# A nanobody against PrcB C-terminal

Target, PrcB C-terminal: MQETYVIRSDGEWLVAWQKHEPPTYPKTDRPQIDFSKNMVVGLSLGSGSNGCYRLSIQRVVEEEEEVRVEYIHSMAQAGSICTQAIVALTDFVVVNKSEKRVTFSQIGS

Starting nanobody, numbered sequentially along the chain: QVQLQESGGGLVQPGGSLRLSCAASGSITSDNTMGWYRQTPGNQRELVATISSGGSTNYADSLKGRFTISRENAENTVYLQMNSLKPEDTAIYYCKYSDFLGPGFSLHYWGQGTQVTVSS

The predicted pose of the binder on its target:
Amino acid sequence: MQETYVIRSDGEWLVAWQKHEPPTYPKTDRPQIDFSKNMVVGLSLGSGSNGCYRLSIQRVVEEEEEVRVEYIHSMAQAGSICTQAIVALTDFVVVNKSEKRVTFSQIGS
Amino acid sequence: QVQLQESGGGLVQPGGSLRLSCAASGSITSDNTMGWYRQTPGNQRELVATISSGGSTNYADSLKGRFTISRENAENTVYLQMNSLKPEDTAIYYCKYSDFLGPGFSLHYWGQGTQVTVSS
Repeated sequence: MQETYVIRSDGEWLVAWQKHEPPTYPKTDRPQIDFSKNMVVGLSLGSGSNGCYRLSIQRVVEEEEEVRVEYIHSMAQAGSICTQAIVALTDFVVVNKSEKRVTFSQIGS
Repeated sequence: QVQLQESGGGLVQPGGSLRLSCAASGSITSDNTMGWYRQTPGNQRELVATISSGGSTNYADSLKGRFTISRENAENTVYLQMNSLKPEDTAIYYCKYSDFLGPGFSLHYWGQGTQVTVSS
């Protein structure tokens, strides 16, 4: 299940981090972000069947009425190395703070 | 948080050279990748080159041989040496810093961009 994120506070960032934080040893610290000047936009695929799926934010464009997040969601090309492991894919980008509504648009596939 | 400062863009004649620099500061991790992308109006942002903190490089096929990426880890600075520049290299060049925080988890930062213009 694909989820979208518009994170404008540390509280919201903490919630997103706790849901998606990587299972590492030692545990990875949550990146500190200055939400007085920034916000975080992101996408998550709930799960993938293997490492052949790609999720990537390509551009974040502030327009007159909105901030548009453009992303690709595709399967890796032939000849790519893929794993059989199920991987939860996330992609987050720190951008300038904006109070405008944020929209997510898939581009290219 | 990471901040990126780009420099080195400008106007150059065909056949000329430029060197772009991007200095990263703030909460720099030991496992990161920095790189350069470029964009012309109406097109998607295009990979130019990346370099990992371990020194592994990747180049867009069409640019290999003319462009060289390098980095100075002590200064967290990445460089793009661009030689034999052509008018089609005209674009805004963006620095990107990517933290790979674990399997399937990425957090990215983009610079503001620096204009490169190759003009006869």

Every structure and binding outcome here comes from prediction, and none has been measured.

## The CDR3 strand and its neighbours

The first variant makes two replacements in the binder's CDR3 loop, S98→T and H108→S, and is predicted to bind more tightly than the starting design. Position 98 has no stable contact with the target before or after. H108 hydrogen-bonds to target D91 and rests against V93, while its backbone pairs with target F92 and V94, as neighbouring β-strands do. Serine keeps only the backbone pairing, and binder S106 takes up a hydrogen bond to target D91. Either replacement could be responsible for the gain. Both carry forward into the parent, the best design so far, on which each new variant is built and against which it is judged.

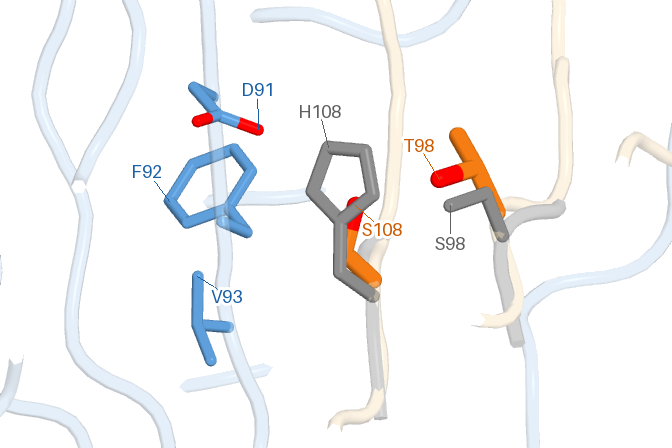
H108→S and S98→T are shown with target D91, F92 and V93, with old side chains in gray, new ones in orange and target residues in blue. Each close-up shows one of several predicted models, with close polar atoms joined by dashes; some don't hold up in repeat predictions, and the text doesn't count them.

Combining L107→Y with S108→H gives a much poorer predicted binder. In the parent, L107 sits among the target's nonpolar W13, P31, F92 and V94. The variant cannot be placed reliably on the target, so its contacts are unknown. A larger side chain with a hydroxyl may suit this pocket badly, but the returning histidine could also contribute.

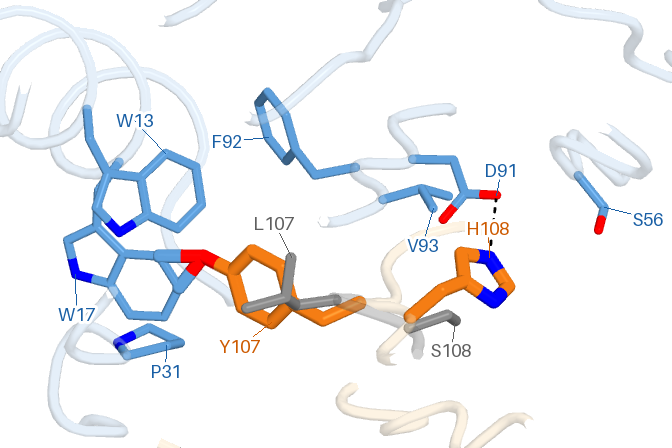
L107→Y and S108→H are shown with target W13, P31, D91 and F92.

With S106→L and L107→R, the nanobody is predicted to bind far more weakly. No dependable model of the complex emerges. Leucine lacks the hydroxyl that S106 offers target D91, and arginine would bring a charge into the hydrophobic pocket around binder position 107. Both are plausible costs.

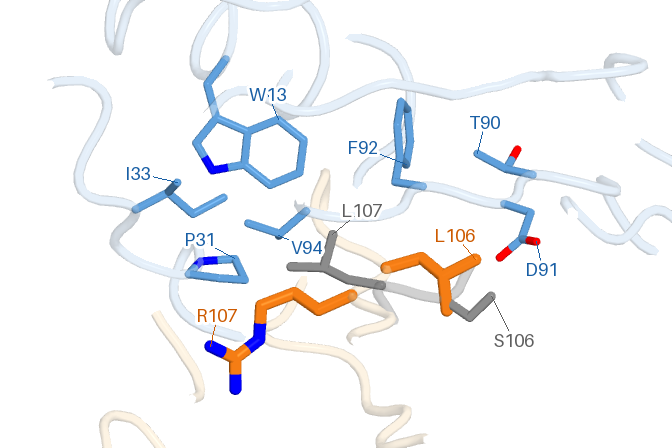
S106→L and L107→R are laid onto the parent's pose beside target W13, D91, F92 and V94.

## The CDR3 turn and the adjoining strand

The variant carrying L101→V and S108→T is predicted to bind about as tightly as the parent. Binder L101 lies against target W17, T28 and P31, with a hydrogen bond from its backbone to T28. Valine still touches W17 and T28, but exchanges P31 for target P22 and loses that bond. T108 preserves the strand pairing made by serine. The parent stays as it is.

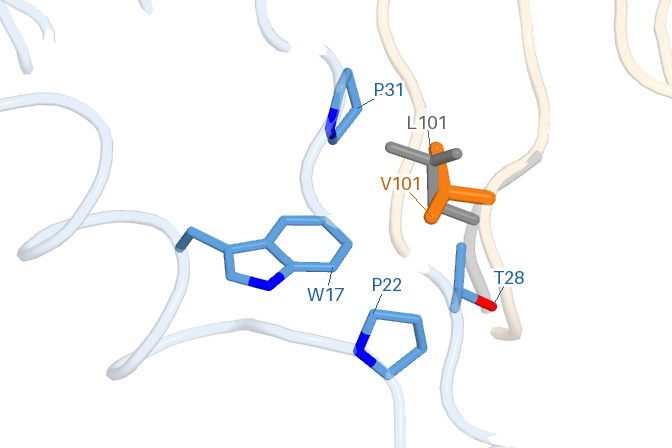
L101→V is shown with target W17, P22, T28 and P31.

Pairing L101→V with F100→H yields a better predicted binder. V101 again meets target W17, P22 and T28, while neither residue at binder position 100 touches the target consistently. Elsewhere, the binder's G104 backbone gains a hydrogen bond to target T90, its F105 loses contact with that threonine, and its S106 releases target D91. These mixed changes do not clearly explain the gain. Both replacements enter the parent.

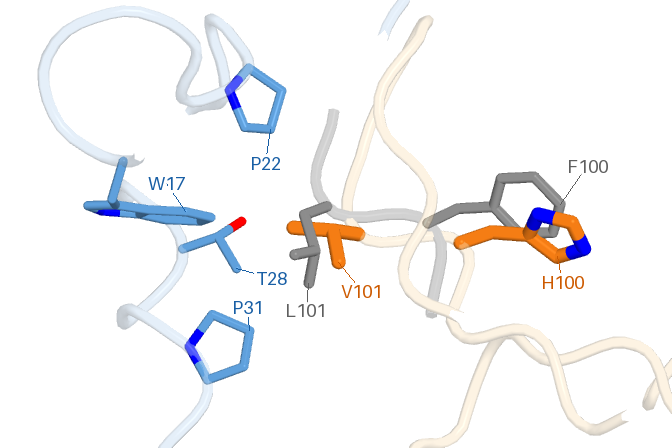
L101→V and F100→H are shown with target W17, P22, T28 and P31.

Next come G104→D and S106→R, and the variant is predicted to bind more weakly. R106 forms a salt bridge with target D91 and hydrogen-bonds to the backbone of target L55 and T90. D104 touches target A88 but loses glycine's backbone-to-backbone bond with T90, and binder F105 comes away from target P22. An attractive new charge pair may not compensate for disturbed backbone pairing and packing.

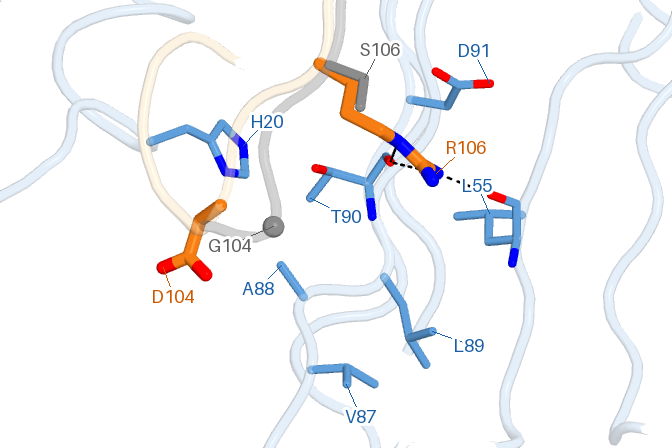
G104→D and S106→R are shown with target L55, A88, T90 and D91.

S106→N together with Y109→I makes a poorer predicted binder. Asparagine retains the backbone pairing with target F92. The clearer change is at binder position 109, where tyrosine rests on target V94 and isoleucine only grazes it. The shorter side chain may cover this nonpolar spot less well, although a cost from N106 cannot be excluded.

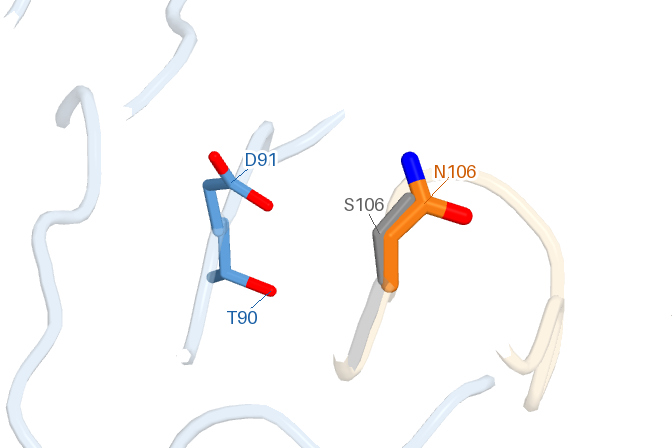
S106→N is shown beside target T90 and D91.

A variant with V101→D and G104→Q is predicted to bind more weakly. Aspartate gives up valine's contacts with target W17, P22 and T28, as might be expected of a charged group at a largely nonpolar patch. Glutamine reaches target P23 but loses glycine's hydrogen bonds to target T90. Binder S106 regains its bond to target D91, while Q39 in the binder's framework loses contact with target R59.

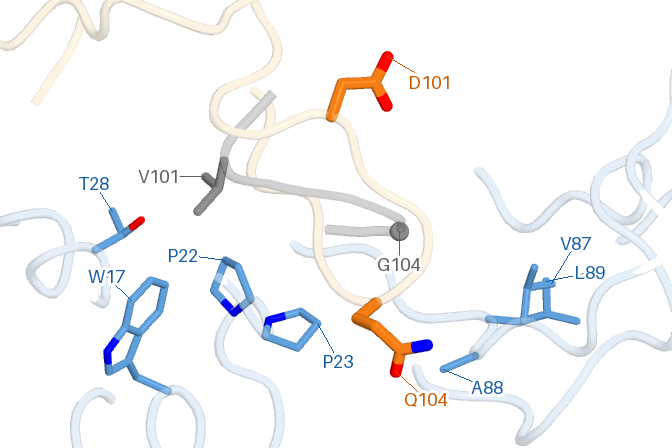
V101→D and G104→Q are shown with target W17, P22, P23 and T28.

The replacements T29→L, in CDR1, and P103→D, in CDR3, produce a better predicted binder. Position 29 makes no lasting contact in either form. P103 only brushes target P22 and T24, and D103 is similarly peripheral, near target P22 and V87. Binder F105 recovers its contact with target T90, while binder G104 loses a hydrogen bond to it. Removing proline may let the turn settle differently, but the contacts leave the cause open. This variant becomes the parent.

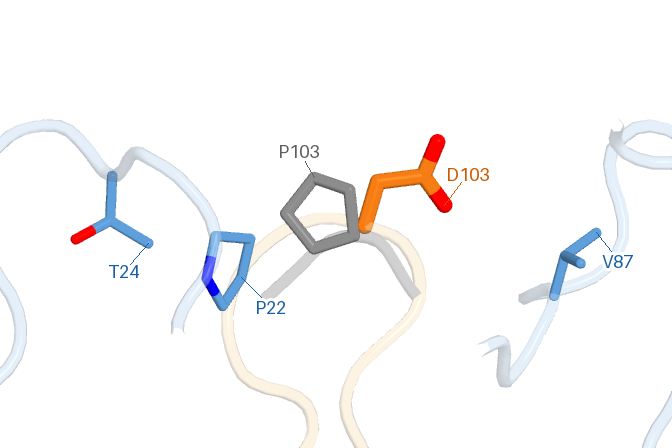
P103→D is shown with target P22, T24 and V87.

## The hydrophobic centre and its rim

With D103→N, F105→L and L107→F, the design is predicted to bind more weakly. Binder F105 spans target W17, H20, P22, T90 and F92, and leucine keeps all of these except P22, which N103 now touches. F107 adds target I33 to the contacts leucine made there. Binder S106 gains a bond to target D91, and binder G104 loses backbone pairing with target L89. The two hydrophobic sites may be sensitive to shape, so that reaching an extra neighbour need not improve the fit.

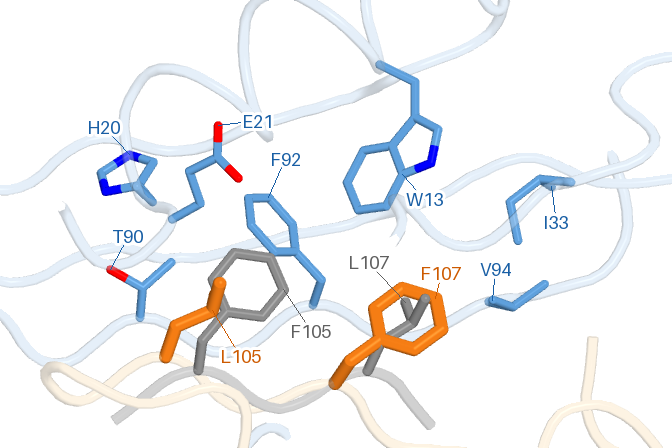
F105→L and L107→F are shown with target W13, H20, I33 and F92.

The variant combining V101→I, D103→E and S106→T is predicted to bind more tightly. Each side chain grows by one carbon and keeps its chemical character. I101 occupies the same patch of target W17, P22 and T28, and E103 settles against target V87, which aspartate hardly reached. T106 maintains backbone pairing with target T90 and F92 and adds a hydrogen bond to D91. Small gains in fit may be adding up, though none is tested alone. All three pass into the parent.

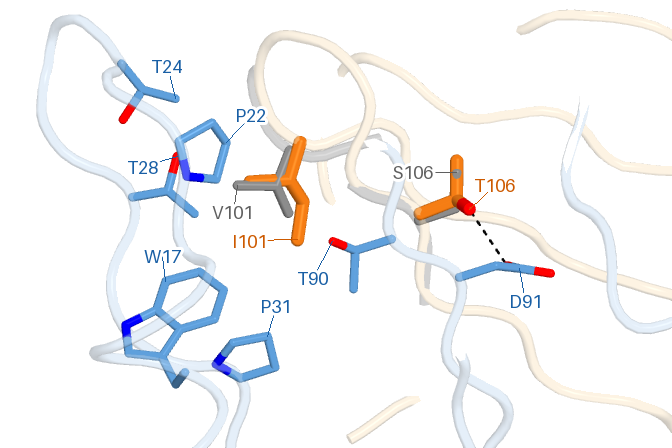
V101→I and S106→T are shown with target W17, P22, T28, T90 and D91.

Introducing G102→N and F105→S gives a much poorer predicted binder. The parent's F105 ring contacts target W17, H20, E21, P22, T90 and F92, whereas serine merely skims H20, A88 and T90. Unlike the lightly engaged glycine, N102 presses on target P22 and hydrogen-bonds to the backbone of H20, but binder I101 loses target T28. Emptying the aromatic site is a likely cost, and replacing glycine may also distort the turn.

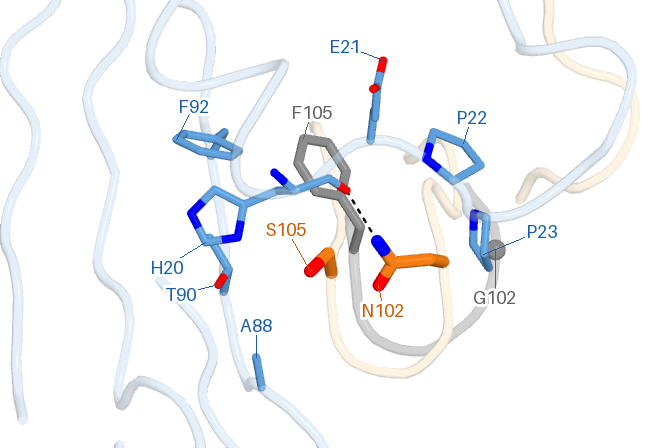
F105→S and G102→N are shown with target H20, P22, T90 and F92.

## The flanks and middle of the CDR3 contact surface

When I101→R accompanies Y109→L, the nanobody is predicted to bind far more weakly. These replacements alter both flanks, where the parent meets target W17, P22 and T28 on one side and target V94 on the other. The variant's position on the target is too uncertain to assign contacts. Taken with the earlier aspartate, the result is consistent with charge being unwelcome at binder position 101.

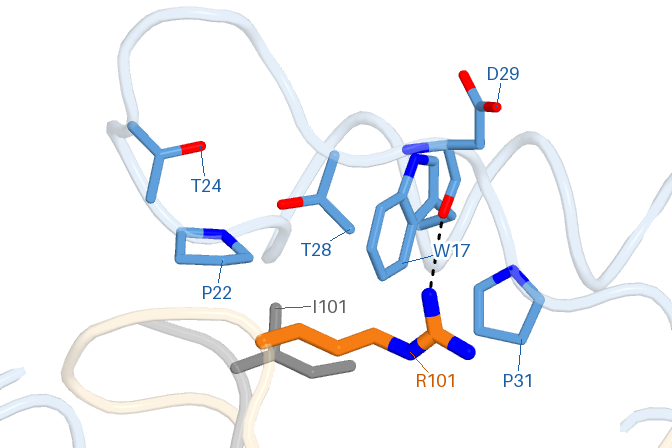
I101→R is shown with target W17, P22, T28 and D29.

I101→L with S108→H makes a much poorer predicted binder. Leucine keeps target W17 and picks up P31, but leaves P22 and T28. Isoleucine and valine both branch next to the backbone, a shape that may suit this patch better. H108 restores the hydrogen bond to target D91 and the contact with V93, yet these do not rescue the variant.

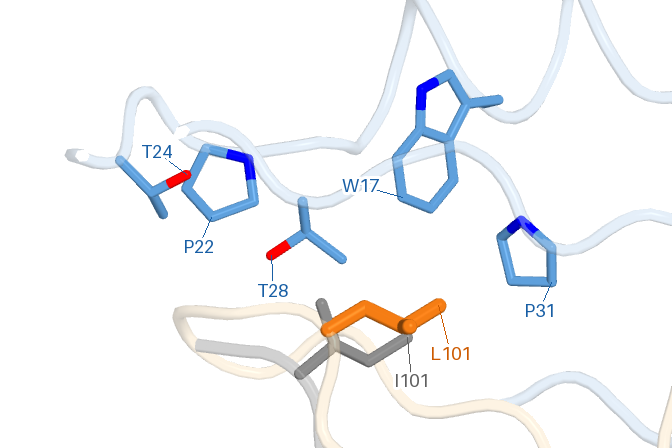
I101→L is shown with target W17, P22, T28 and P31.

Combined instead with S108→D, I101→L gives a variant predicted to bind more weakly, though the drop is smaller than with histidine. Leucine shifts its contacts in the same way. D108 keeps the strand pairing and touches target V93, but places a negative charge near target D91, where repulsion is likely. Binder G104 and T106 both lose backbone bonds with target T90, and target P22 now meets binder E103 instead of F105.

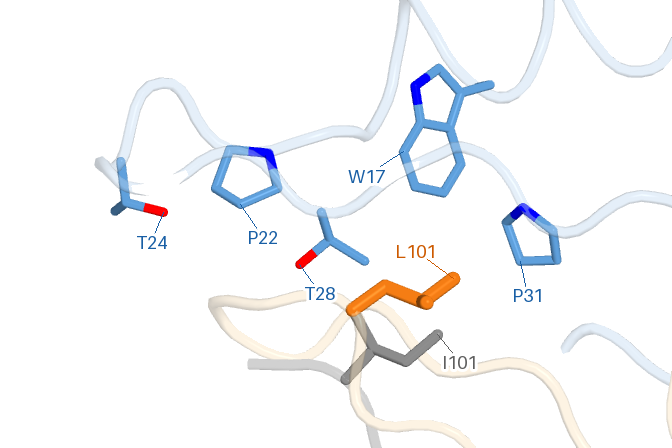
I101→L is shown among target W17, P22, T24, T28 and P31.

The pair G102→N and F105→L leaves the design predicted to bind far more weakly. L105 holds on to target H20, T90 and F92 but misses W17, E21 and P22, while N102 leans on P22. Binder I101 loses target T28, and binder Q1 loses target I33. Both N102 variants lose the T28 contact, which hints that asparagine displaces the turn, although both also lack the F105 ring.

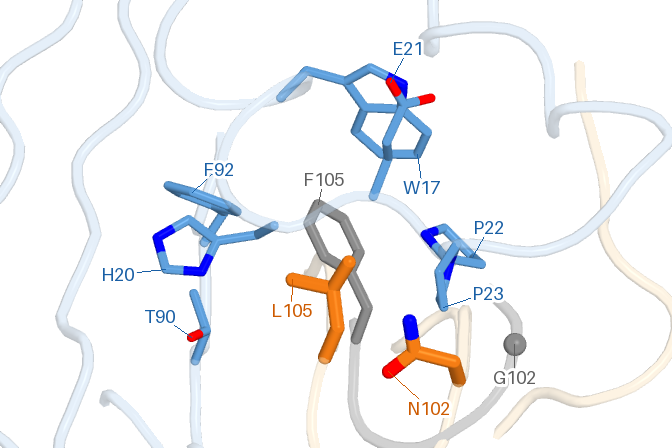
F105→L and G102→N are shown with target W17, H20, P22 and F92.

A variant bearing I101→L and Y109→R is a much poorer predicted binder. L101 once more trades target P22 and T28 for P31. Arginine still lies against target V94, presumably through the nonpolar part of its side chain. Other losses spread across the interface: binder F105 leaves target P22, binder T106 loses backbone pairing with target T90, and binder Q39 leaves target R59. Either replacement may drive these shifts.

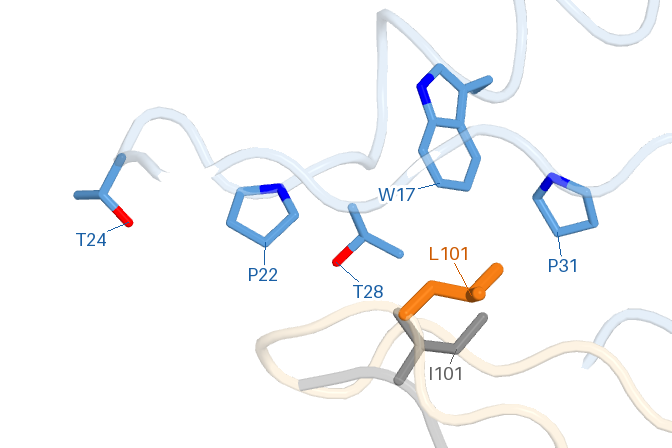
I101→L is shown near target W17, P22, T28 and P31.

With G104→A, F105→V and Y109→L, the nanobody is predicted to bind more weakly. Alanine preserves the backbone bond with target T90, and leucine still covers target V94. V105 touches target H20, P22 and F92 but no longer W17, E21 or T90, and binder Q39 loses target R59. An underfilled site at position 105 is the most visible explanation, though the other replacements may share the cost.

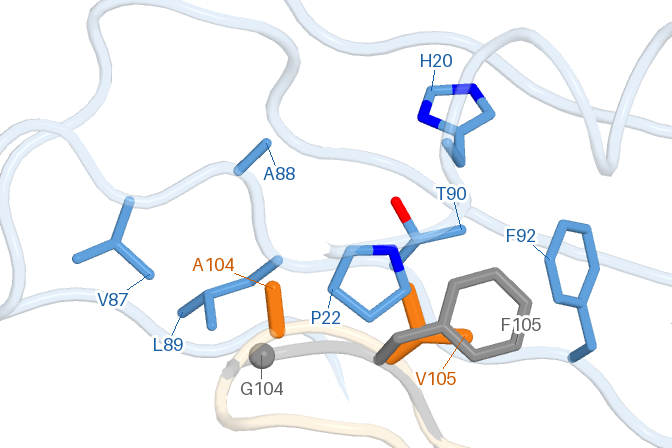
F105→V and G104→A are shown with target H20, P22, T90 and F92.

## The whole interface

The best design overall is the parent formed by adding V101→I, D103→E and S106→T. Relative to the start it carries T29→L, S98→T, F100→H, L101→I, P103→E, S106→T and H108→S. It is predicted to bind much more tightly than the starting nanobody, and its interface is modelled with confidence.

Final sequence: QVQLQESGGGLVQPGGSLRLSCAASGSILSDNTMGWYRQTPGNQRELVATISSGGSTNYADSLKGRFTISRENAENTVYLQMNSLKPEDTAIYYCKYTDHIGEGFTLSYWGQGTQVTVSS

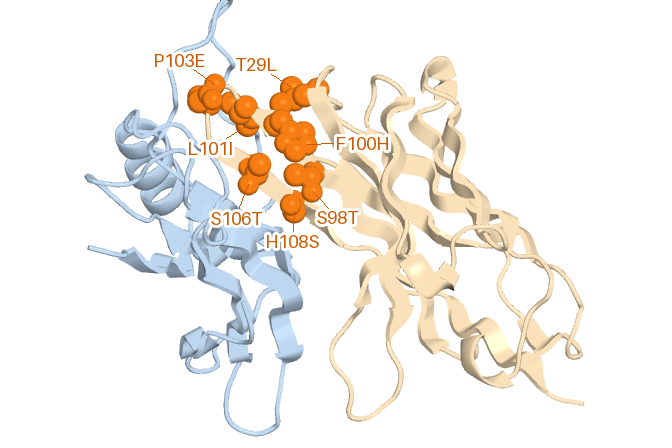
The final complex is shown with the target in pale blue, the binder in pale orange and the side chains that differ from the start as orange spheres.

The predictions favor a binder whose CDR3 pairs with the target strand from T90 to V94, using the backbone of binder positions 104, 106 and 108. Small side chains suit these positions: glycine at 104, threonine at 106, where it can hydrogen-bond to target D91, and serine or perhaps threonine at 108. The binder's framework adds contacts at positions never varied, with Q1 against target Q32 to D34, Q39 and R45 against target R59, and Q44 against target I107.

Around this backbone pairing, the predictions favor hydrophobic side chains of particular shapes. These are isoleucine or valine at 101 against target W17, P22 and T28, phenylalanine at 105 between target W17, H20 and F92, leucine at 107 beside target W13 and P31, and tyrosine at 109 over target V94. In the binder's turn, glycine is preferred at 102, and the peripheral position 103 accepts an acidic residue.

Designs fare worse in prediction when they carry charge at binder positions 101 or 107, a smaller residue at 105, a larger one at 102, 104 or 107, leucine, arginine or asparagine at 106, histidine or aspartate at 108, or a nonaromatic residue at 109. Because every variant combines replacements, each of these preferences is an inference from the overall pattern.